User: How can an antibody grip a site that mixes acidic side chains and polar backbone with hydrophobic patches? The target is an Smr domain-containing protein from Lentisphaerota.

Target: MSSKKNKKVMYHYDMELDLHGCNAEDAIVLLDRTILANENSSIMVIHGKGSGILRRAVRDFLKGNRFVRDVHYGEDINIIGADGITVVYTL

Starting Fv: VH: EVQLVQSGAEVKKPGSSVKVSCKASGGIFSLFYISWVRQAPGQGLEWMGGINLFTGAANYAQKFQGRVTITADESTSTAYMELSSLRSEDTAVYYCARKDIIIRSYFKSWGQGTLVTVSS VL: NFMLTQPHSVSESPGKTVTISCTRSSGSIEDLFLYWYQQRPGSAPTTVIYRADFRPSGVPDRFSGSIDSSSNSASLTISGLKTEDEADYYCQSREIDTGYIVFGGGTKLTVL

The predicted pose of the binder on its target:
């Protein structure tokens, strides 16, 4: 019996960035400003699943970003929201 | 601290429209999400829709799609909700509520409510 | 298209613990962020729990929230009940992808 194996984990973050309703261009502007304004912070980015366009844009922007210490994809950390979430740790 | 002040109570006839305002003071208006929630007498809370003030995009509850329009004016820091084709069952207290898009994702400020009475 | 079902009323004595349930009628509770509001007569609601189990600043730690995926529900638990806790309580969901909002029907809490 393994009914508890897939229990979602509640993560505690310094802040949340809700991108619902944003197109990819606006989302990246807001994300960039949030990262630059908030050093040494954890940000839960809510971008959703949808068609994957916004999720992909967000995650591509974060790759190699020199102000980003680490990135955790929601589906990899078993968080509520799963692949609709990306957690960013800023420098 | 952000405060939301709504326009005063209104009495309307069936078939007409009402436009309720929600003026914000404090905070950065362009970084709010403003939601509209109504409550009929003795009833629960009902979400109508909201607007992302960074993008200007509104989203609506299916029940109100086509009857409700949510807008905002950044120059006056005021959000608006207009409900058309009013019926007696639209009699309710209408609340605006805001959350910050960037910092915390919960409704931290609520307006005082606007009573709209629809009667012949 | 789903509903959030709450008990219509609950009651309990001061000092005791009450739990208010919020059950999603279709689809998984795991696809939603859950919130809880307190509303006293004549007043606008105030948030007591956000994203299932976080408290806004100023909300006492005797208010707690949880998710139970097996029963497809969220719960608000209030321990050490005080007479000032007597109010209506609403759960509210937000769909993670769309931001679409649904309120539960509300629960009247009476503290004897």
């Amino acid at each position: 019996m393994s009914s508890k194996k897939n229990k979602k984990v509640m993560y505690h973050y310094d802040m949340e960035l809700d991108l619902h309703g944003c197109n990819a261009e606006d989302a990246i502007v807001l994300l960039d400003r949030t990262i630059l304004a908030n050093e040494n912070s954890s940000i839960m980015v809510i971008h959703g699943k949808g068609s994957g366009i916004l999720r992909r844009a967000v995650r591509d922007f974060l790759k190699g970003n020199r102000f980003v210490r680490d990135v955790h994809y929601g589906e990899d950390i078993n968080i509520i929201g799963a692949d609709g979430i990306t957690v960013v740790y800023t420098l | 601290e952000v405060q939301l002040v709504q326009s005063g109570a209104e009495v309307k006839k069936p078939g007409s429209s009402v436009k309720v305002s929600c003026k914000a003071s404090g905070g950065i208006f362009s970084l709010f999400y403003i939601s509209w929630v109504r409550q009929a007498p003795g009833q629960g809370l009902e979400w109508m829709g909201g607007i992302n003030l960074f993008t200007g995009a509104a989203n609506y509850a299916q029940k109100f799609q086509g009857r409700v329009t949510i807008t905002a004016d950044e120059s006056t820091s005021t959000a608006y909700m207009e409900l058309s084709s009013l019926r007696s069952e639209d009699t309710a207290v209408y609340y605006c509520a805001r959350k910050d898009i960037i910092i915390r994702s919960y409704f931290k400020s609520w307006g005082q409510g606007t009573l709209v009475t629809v009667s012949s | 298209n789903f509903m959030l079902t709450q008990p219509h009323s609950v009651s309990e004595s001061p000092g005791k613990t009450v739990t208010i349930s919020c059950t999603r009628s279709s689809g998984s509770i795991e696809d939603l962020f859950l919130y809880w509001y307190q509303q006293r007569p004549g007043s606008a609601p105030t948030t007591v729990i956000y994203r299932a189990d976080f408290r806004p600043s100023g909300v006492p730690d005797r208010f707690s929230g949880s998710i139970d995926s097996s029963s497809n529900s969220a719960s608000l638990t209030i321990s050490g009940l005080k007479t000032e806790d007597e109010a209506d309580y609403y759960c509210q969901s937000r769909e993670i992808d769309t931001g679409y909002i649904v309120f539960g029907g509300g629960t009247k809490l009476t503290v004897l």

Reply: It has to replace the water around the polar groups it buries while fitting the nonpolar surfaces. Here that means a target strand carrying E16 and D18, a loop around H20, a helix bearing L30, and hydrophobic loop residues such as M10 and I80. Every structure and outcome discussed is a model's prediction, untested by experiment. Numbering is sequential along each chain and follows no antibody scheme.

User: What does heavy I103→G do in the first trial?

Reply: Predicted affinity rises sharply. The starting design has no reliably modelled binding mode, whereas G103, in CDR-H3, forms a main-chain hydrogen bond with the backbone of target E16. Removing the branched side chain probably lets the loop approach the strand. This variant becomes the template, the best design so far, against which new substitutions are judged.

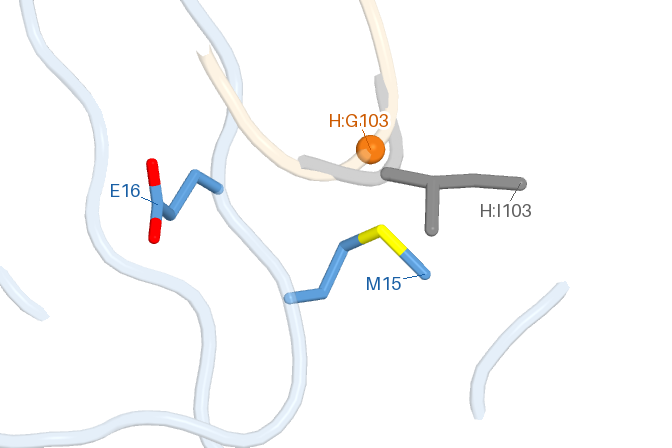
Heavy I103→G beside target M15 and E16, with the old side chain gray, the new residue orange and target residues blue. Only one of the repeated predictions is pictured each time, with dashes for its possible hydrogen bonds; the description keeps to bonds found in a majority of the models.

User: What about heavy N52→H, in CDR-H2?

Reply: It underperforms the template in silico. N52 hydrogen-bonds to the backbone of target H20, while histidine only rests against H20 and C22. Heavy Y33 also loses its bonds to the target backbone at D18 and H20, suggesting that the larger ring disturbs its neighbour.

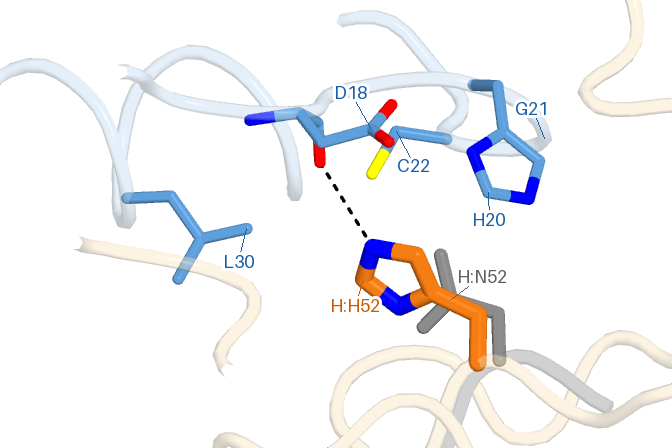
Heavy N52→H with target D18, H20, G21, C22 and L30.

User: And heavy Y33→L with light E30→D?

Reply: Predicted affinity falls. In CDR-H1, leucine still lies against target D18 and H20 but cannot make tyrosine's hydrogen bonds to them. Heavy K99 and S105 also lose polar links to D18. Light position 30 only grazes the target with either acid, so losing tyrosine is the likelier cause.

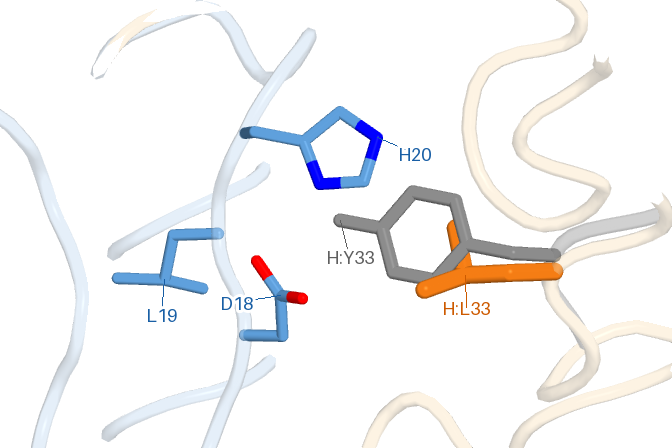
Heavy Y33→L with target D18, L19 and H20.

User: How do light L32→I and D53→I fare together?

Reply: The pair outperforms the template in silico, and both are carried forward. In CDR-L2, D53 scarcely reaches target M10, whereas isoleucine settles against V9 and M10, plausibly a better match for that nonpolar surface. Position 32 stays marginal to target I80. Light E30 gains a salt bridge to target K8 and contact with I80, although the bridge from heavy K99 to target D18 is among the losses. Neither substitution can take sole credit.

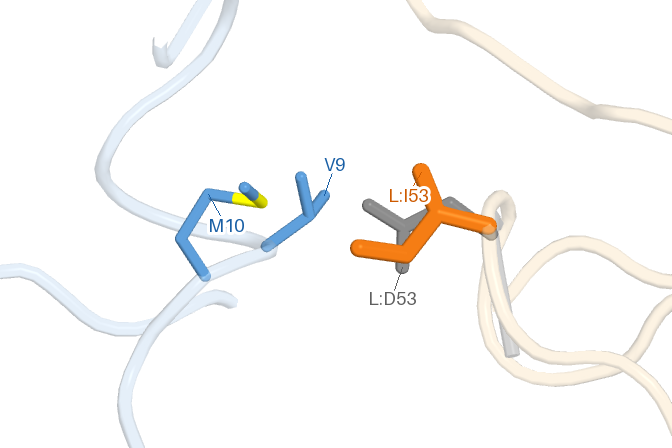
Light D53→I with target V9 and M10.

User: What happens when heavy Y33→L comes with light T98→D?

Reply: This is predicted to be damaging. Leucine again gives up the hydrogen bonds to target D18 and H20. Light position 98, in CDR-L3, only brushes H20 either way, but its neighbour D97 loses a bond to the backbone of target G50. Either loss could contribute.

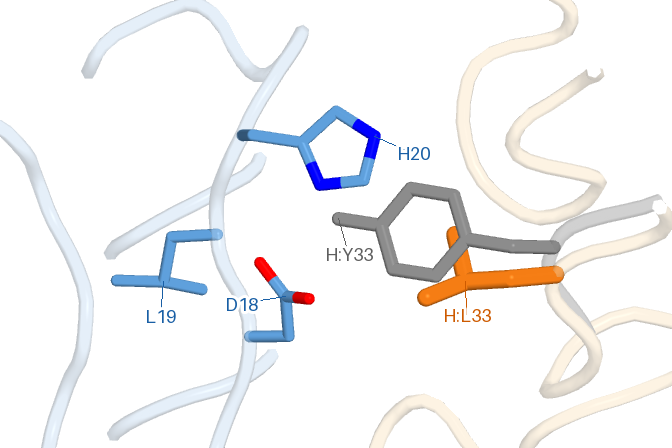
Heavy Y33→L beside target D18, L19 and H20.

User: What of heavy Y106→F plus light I32→F?

Reply: They are predicted to be tolerated, with no clear gain, so the template stays. Heavy position 106 has no lasting target contact with either ring, and light F32 skims target I80 as isoleucine does. Both seem peripheral, though heavy I102 picks up contact with target T34.

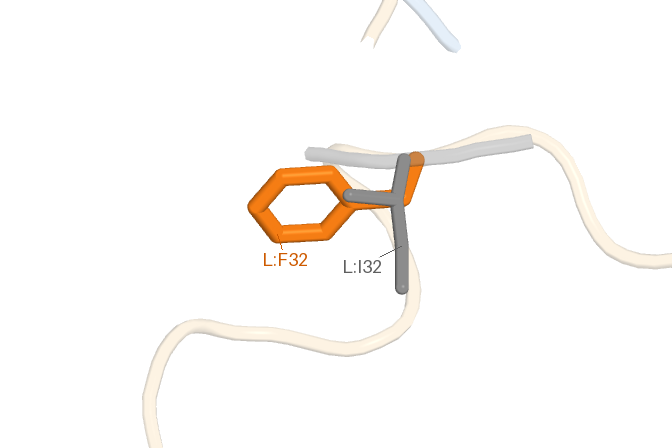
Light I32→F, with no target residue near enough to draw.

User: And heavy G103→L with heavy S105→G?

Reply: Predicted affinity drops steeply. Both CDR-H3 positions lose their hydrogen bonds to target E16, and the bond from S105 to target D18 goes too. Heavy K99 regains its salt bridge to D18 without rescuing the design. Bulk at 103 may push the loop off the strand, while glycine at 105 may loosen it.

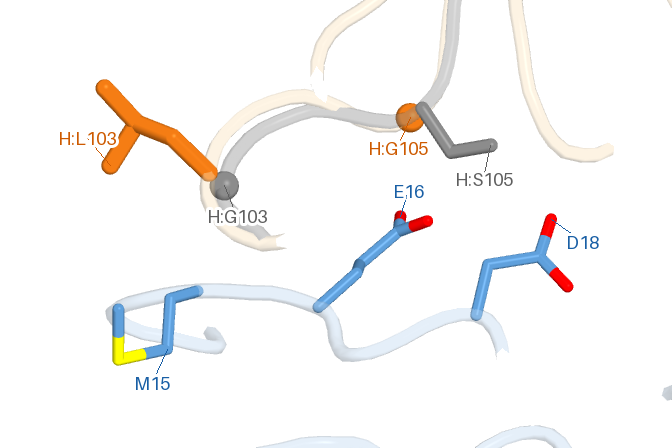
Heavy G103→L and S105→G with target M15, E16 and D18.

User: What follows from heavy R104→H and light R94→A?

Reply: Predicted affinity is essentially unchanged, and neither is kept. Histidine preserves R104's hydrogen bond to the backbone of target D14. Alanine gives up R94's salt bridge to target D18 and its bond to H20, while heavy I102 gains contact with target T34. The contacts do not explain why those polar losses cost so little.

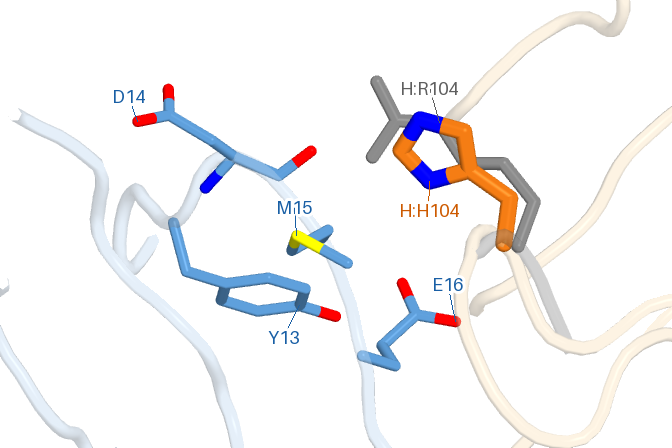
Heavy R104→H with target Y13, D14, M15 and E16.

User: How about heavy F54→N and heavy I102→Y?

Reply: The variant underperforms by a wide margin in silico. F54 in CDR-H2 covers D26 and L30 on the target helix, but the smaller, polar asparagine reaches only L30. Tyrosine at 102 turns glancing contacts into packing against target M15 and L17. Reduced helix coverage or crowding near the strand could be responsible.

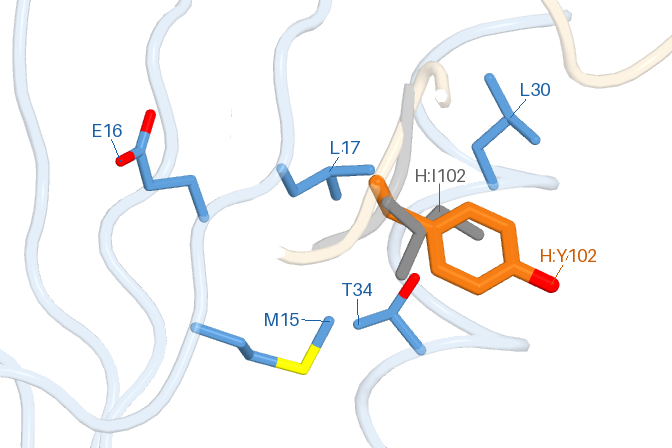
Heavy I102→Y with target M15, E16, L17, L30 and T34.

User: What does light I96→T do alone?

Reply: It is predicted to be severely damaging. I96 in CDR-L3 sits against target G81, whereas threonine makes only faint contact with H20, I46 and G48. Light E30 also loses its packing on target I80. Glycine leaves the target backbone accessible, and a larger nonpolar side chain probably covers it better.

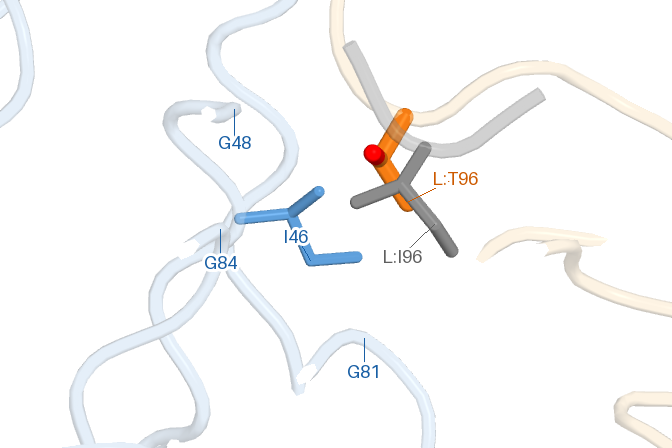
Light I96→T with target I46, G48, G81 and G84.

User: And heavy I101→W with heavy S105→A?

Reply: Predicted affinity falls a long way. Tryptophan keeps the main-chain bond to target D18 and the contact with L30, and adds L17. Alanine, however, loses serine's bonds to target E16 and D18, and in CDR-H2, N52 and T55 lose their bonds to the target backbone. The missing hydroxyl, displacement by the large indole, or both may be at fault.

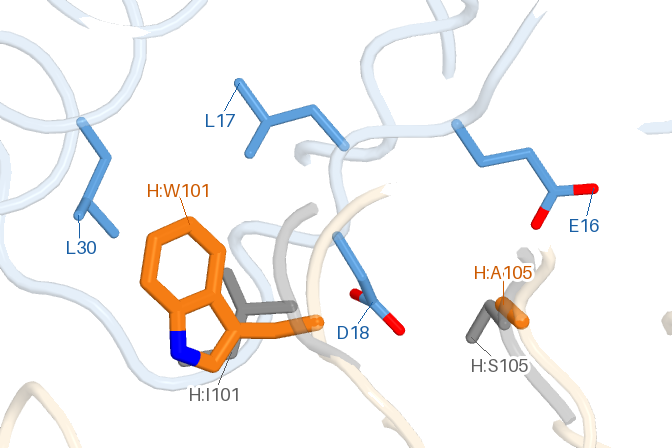
Heavy I101→W and S105→A with target E16, L17, D18 and L30.

User: What comes of heavy Y33→K with light E30→M?

Reply: This pair underperforms heavily in silico. Lysine forms a salt bridge with target D18 and still bonds to the H20 backbone, but lacks tyrosine's packing and other hydrogen bonds. Methionine stays against target K8 and I80 without E30's salt bridge to K8. The new charge pair apparently cannot repay these losses.

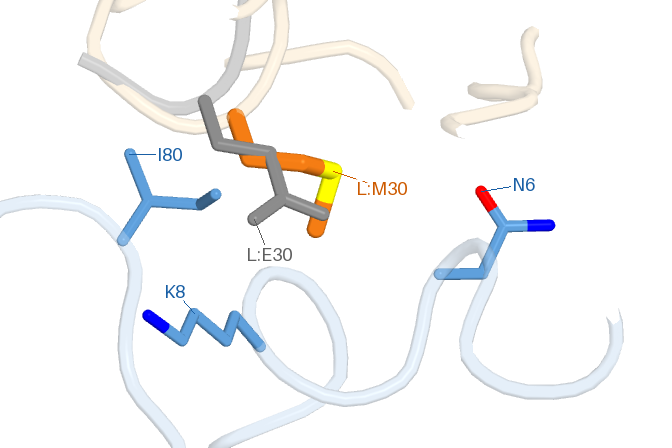
Light E30→M with target N6, K8 and I80.

User: Suppose heavy Y33→L is paired with heavy G103→S?

Reply: The predicted loss of affinity is large. Leucine again lacks the bonds to target D18 and H20, while serine keeps the main-chain bond to E16. Heavy T55 and light D97 lose bonds to the target backbone. The fall exceeds that in the other Y33→L trials, hinting that even a small side chain fits poorly at 103, though serine is not tested alone.

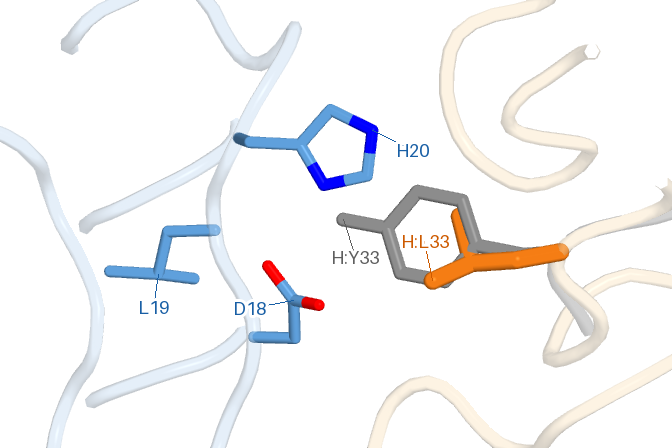
Heavy Y33→L next to target D18, L19 and H20.

User: What about heavy N52→D and light R51→P?

Reply: Together they are predicted to be highly damaging. Aspartate, which lacks asparagine's amide donor, loses the bond to the backbone of target H20. Proline removes R51's salt bridge to target E16 and may also distort CDR-L2. This trial cannot separate their effects.

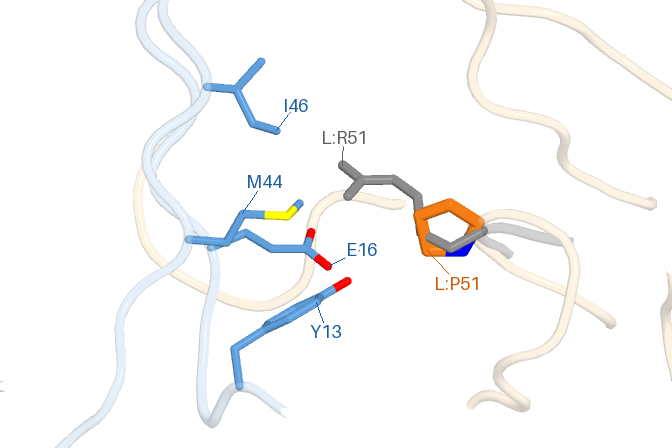
Light R51→P with target Y13, E16, M44 and I46.

User: And heavy T55→S with light A52→F?

Reply: The combination is predicted to be advantageous, and both join the template. Serine keeps threonine's bond to the backbone of target G21 while shedding contact with C22 and D26. In CDR-L2, A52 hardly reaches target V9, but phenylalanine lies against M10 and I80. Heavy R104 gains bonds to target H12 and the Y13 backbone, although light E30 loses its salt bridge to K8. Added hydrophobic burial is a plausible reason, but neither substitution is isolated.

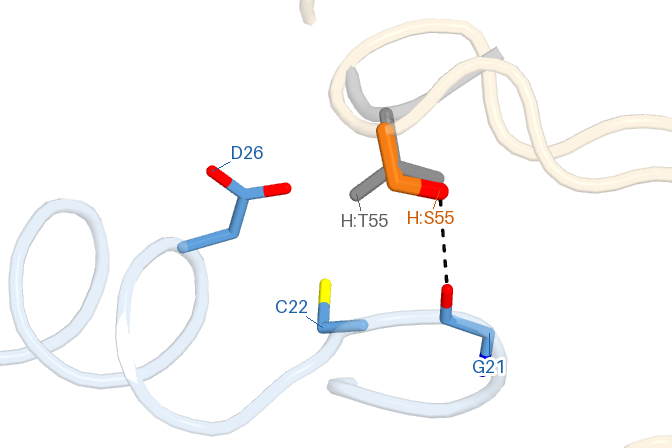
Heavy T55→S with target G21, C22 and D26.

User: Which design ranks highest overall?

Reply: The one carrying heavy T55→S and I103→G with light L32→I, A52→F and D53→I. It far outperforms the start in silico, and its interface is modelled with confidence.

Final Fv: VH: EVQLVQSGAEVKKPGSSVKVSCKASGGIFSLFYISWVRQAPGQGLEWMGGINLFSGAANYAQKFQGRVTITADESTSTAYMELSSLRSEDTAVYYCARKDIIGRSYFKSWGQGTLVTVSS VL: NFMLTQPHSVSESPGKTVTISCTRSSGSIEDIFLYWYQQRPGSAPTTVIYRFIFRPSGVPDRFSGSIDSSSNSASLTISGLKTEDEADYYCQSREIDTGYIVFGGGTKLTVL

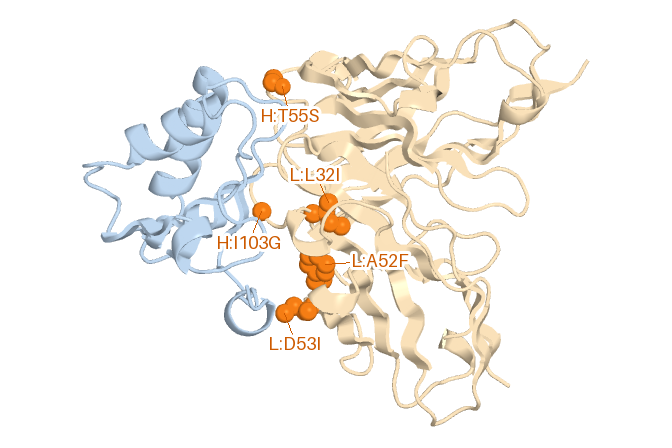
The whole final complex, with the target pale blue, the binder pale orange and side chains that differ from the start as orange spheres.

User: So what does this target want from a binder?

Reply: The predictions favor a CDR-H3 that pairs its backbone with the target strand at E16 and D18, using heavy I101 and a glycine at 103, supported by the hydroxyl of S105. Around target H20 and G21, they favor neutral hydrogen-bonding side chains: heavy Y33, N52 and S55. Light R51 offers a positive charge to target E16.

Nonpolar side chains surround this polar core, with heavy F54 on the target helix, light I96 against target G81, and light F52 and I53 on target M10. Heavy 104 and 106 and light 32 and 94 appear more permissive.

Single substitutions argue against isoleucine at heavy 103, histidine at heavy 52 and threonine at light 96. Paired ones suggest, less firmly, avoiding large aromatics at heavy 101 and 102, and keeping heavy Y33, F54 and S105 and light R51.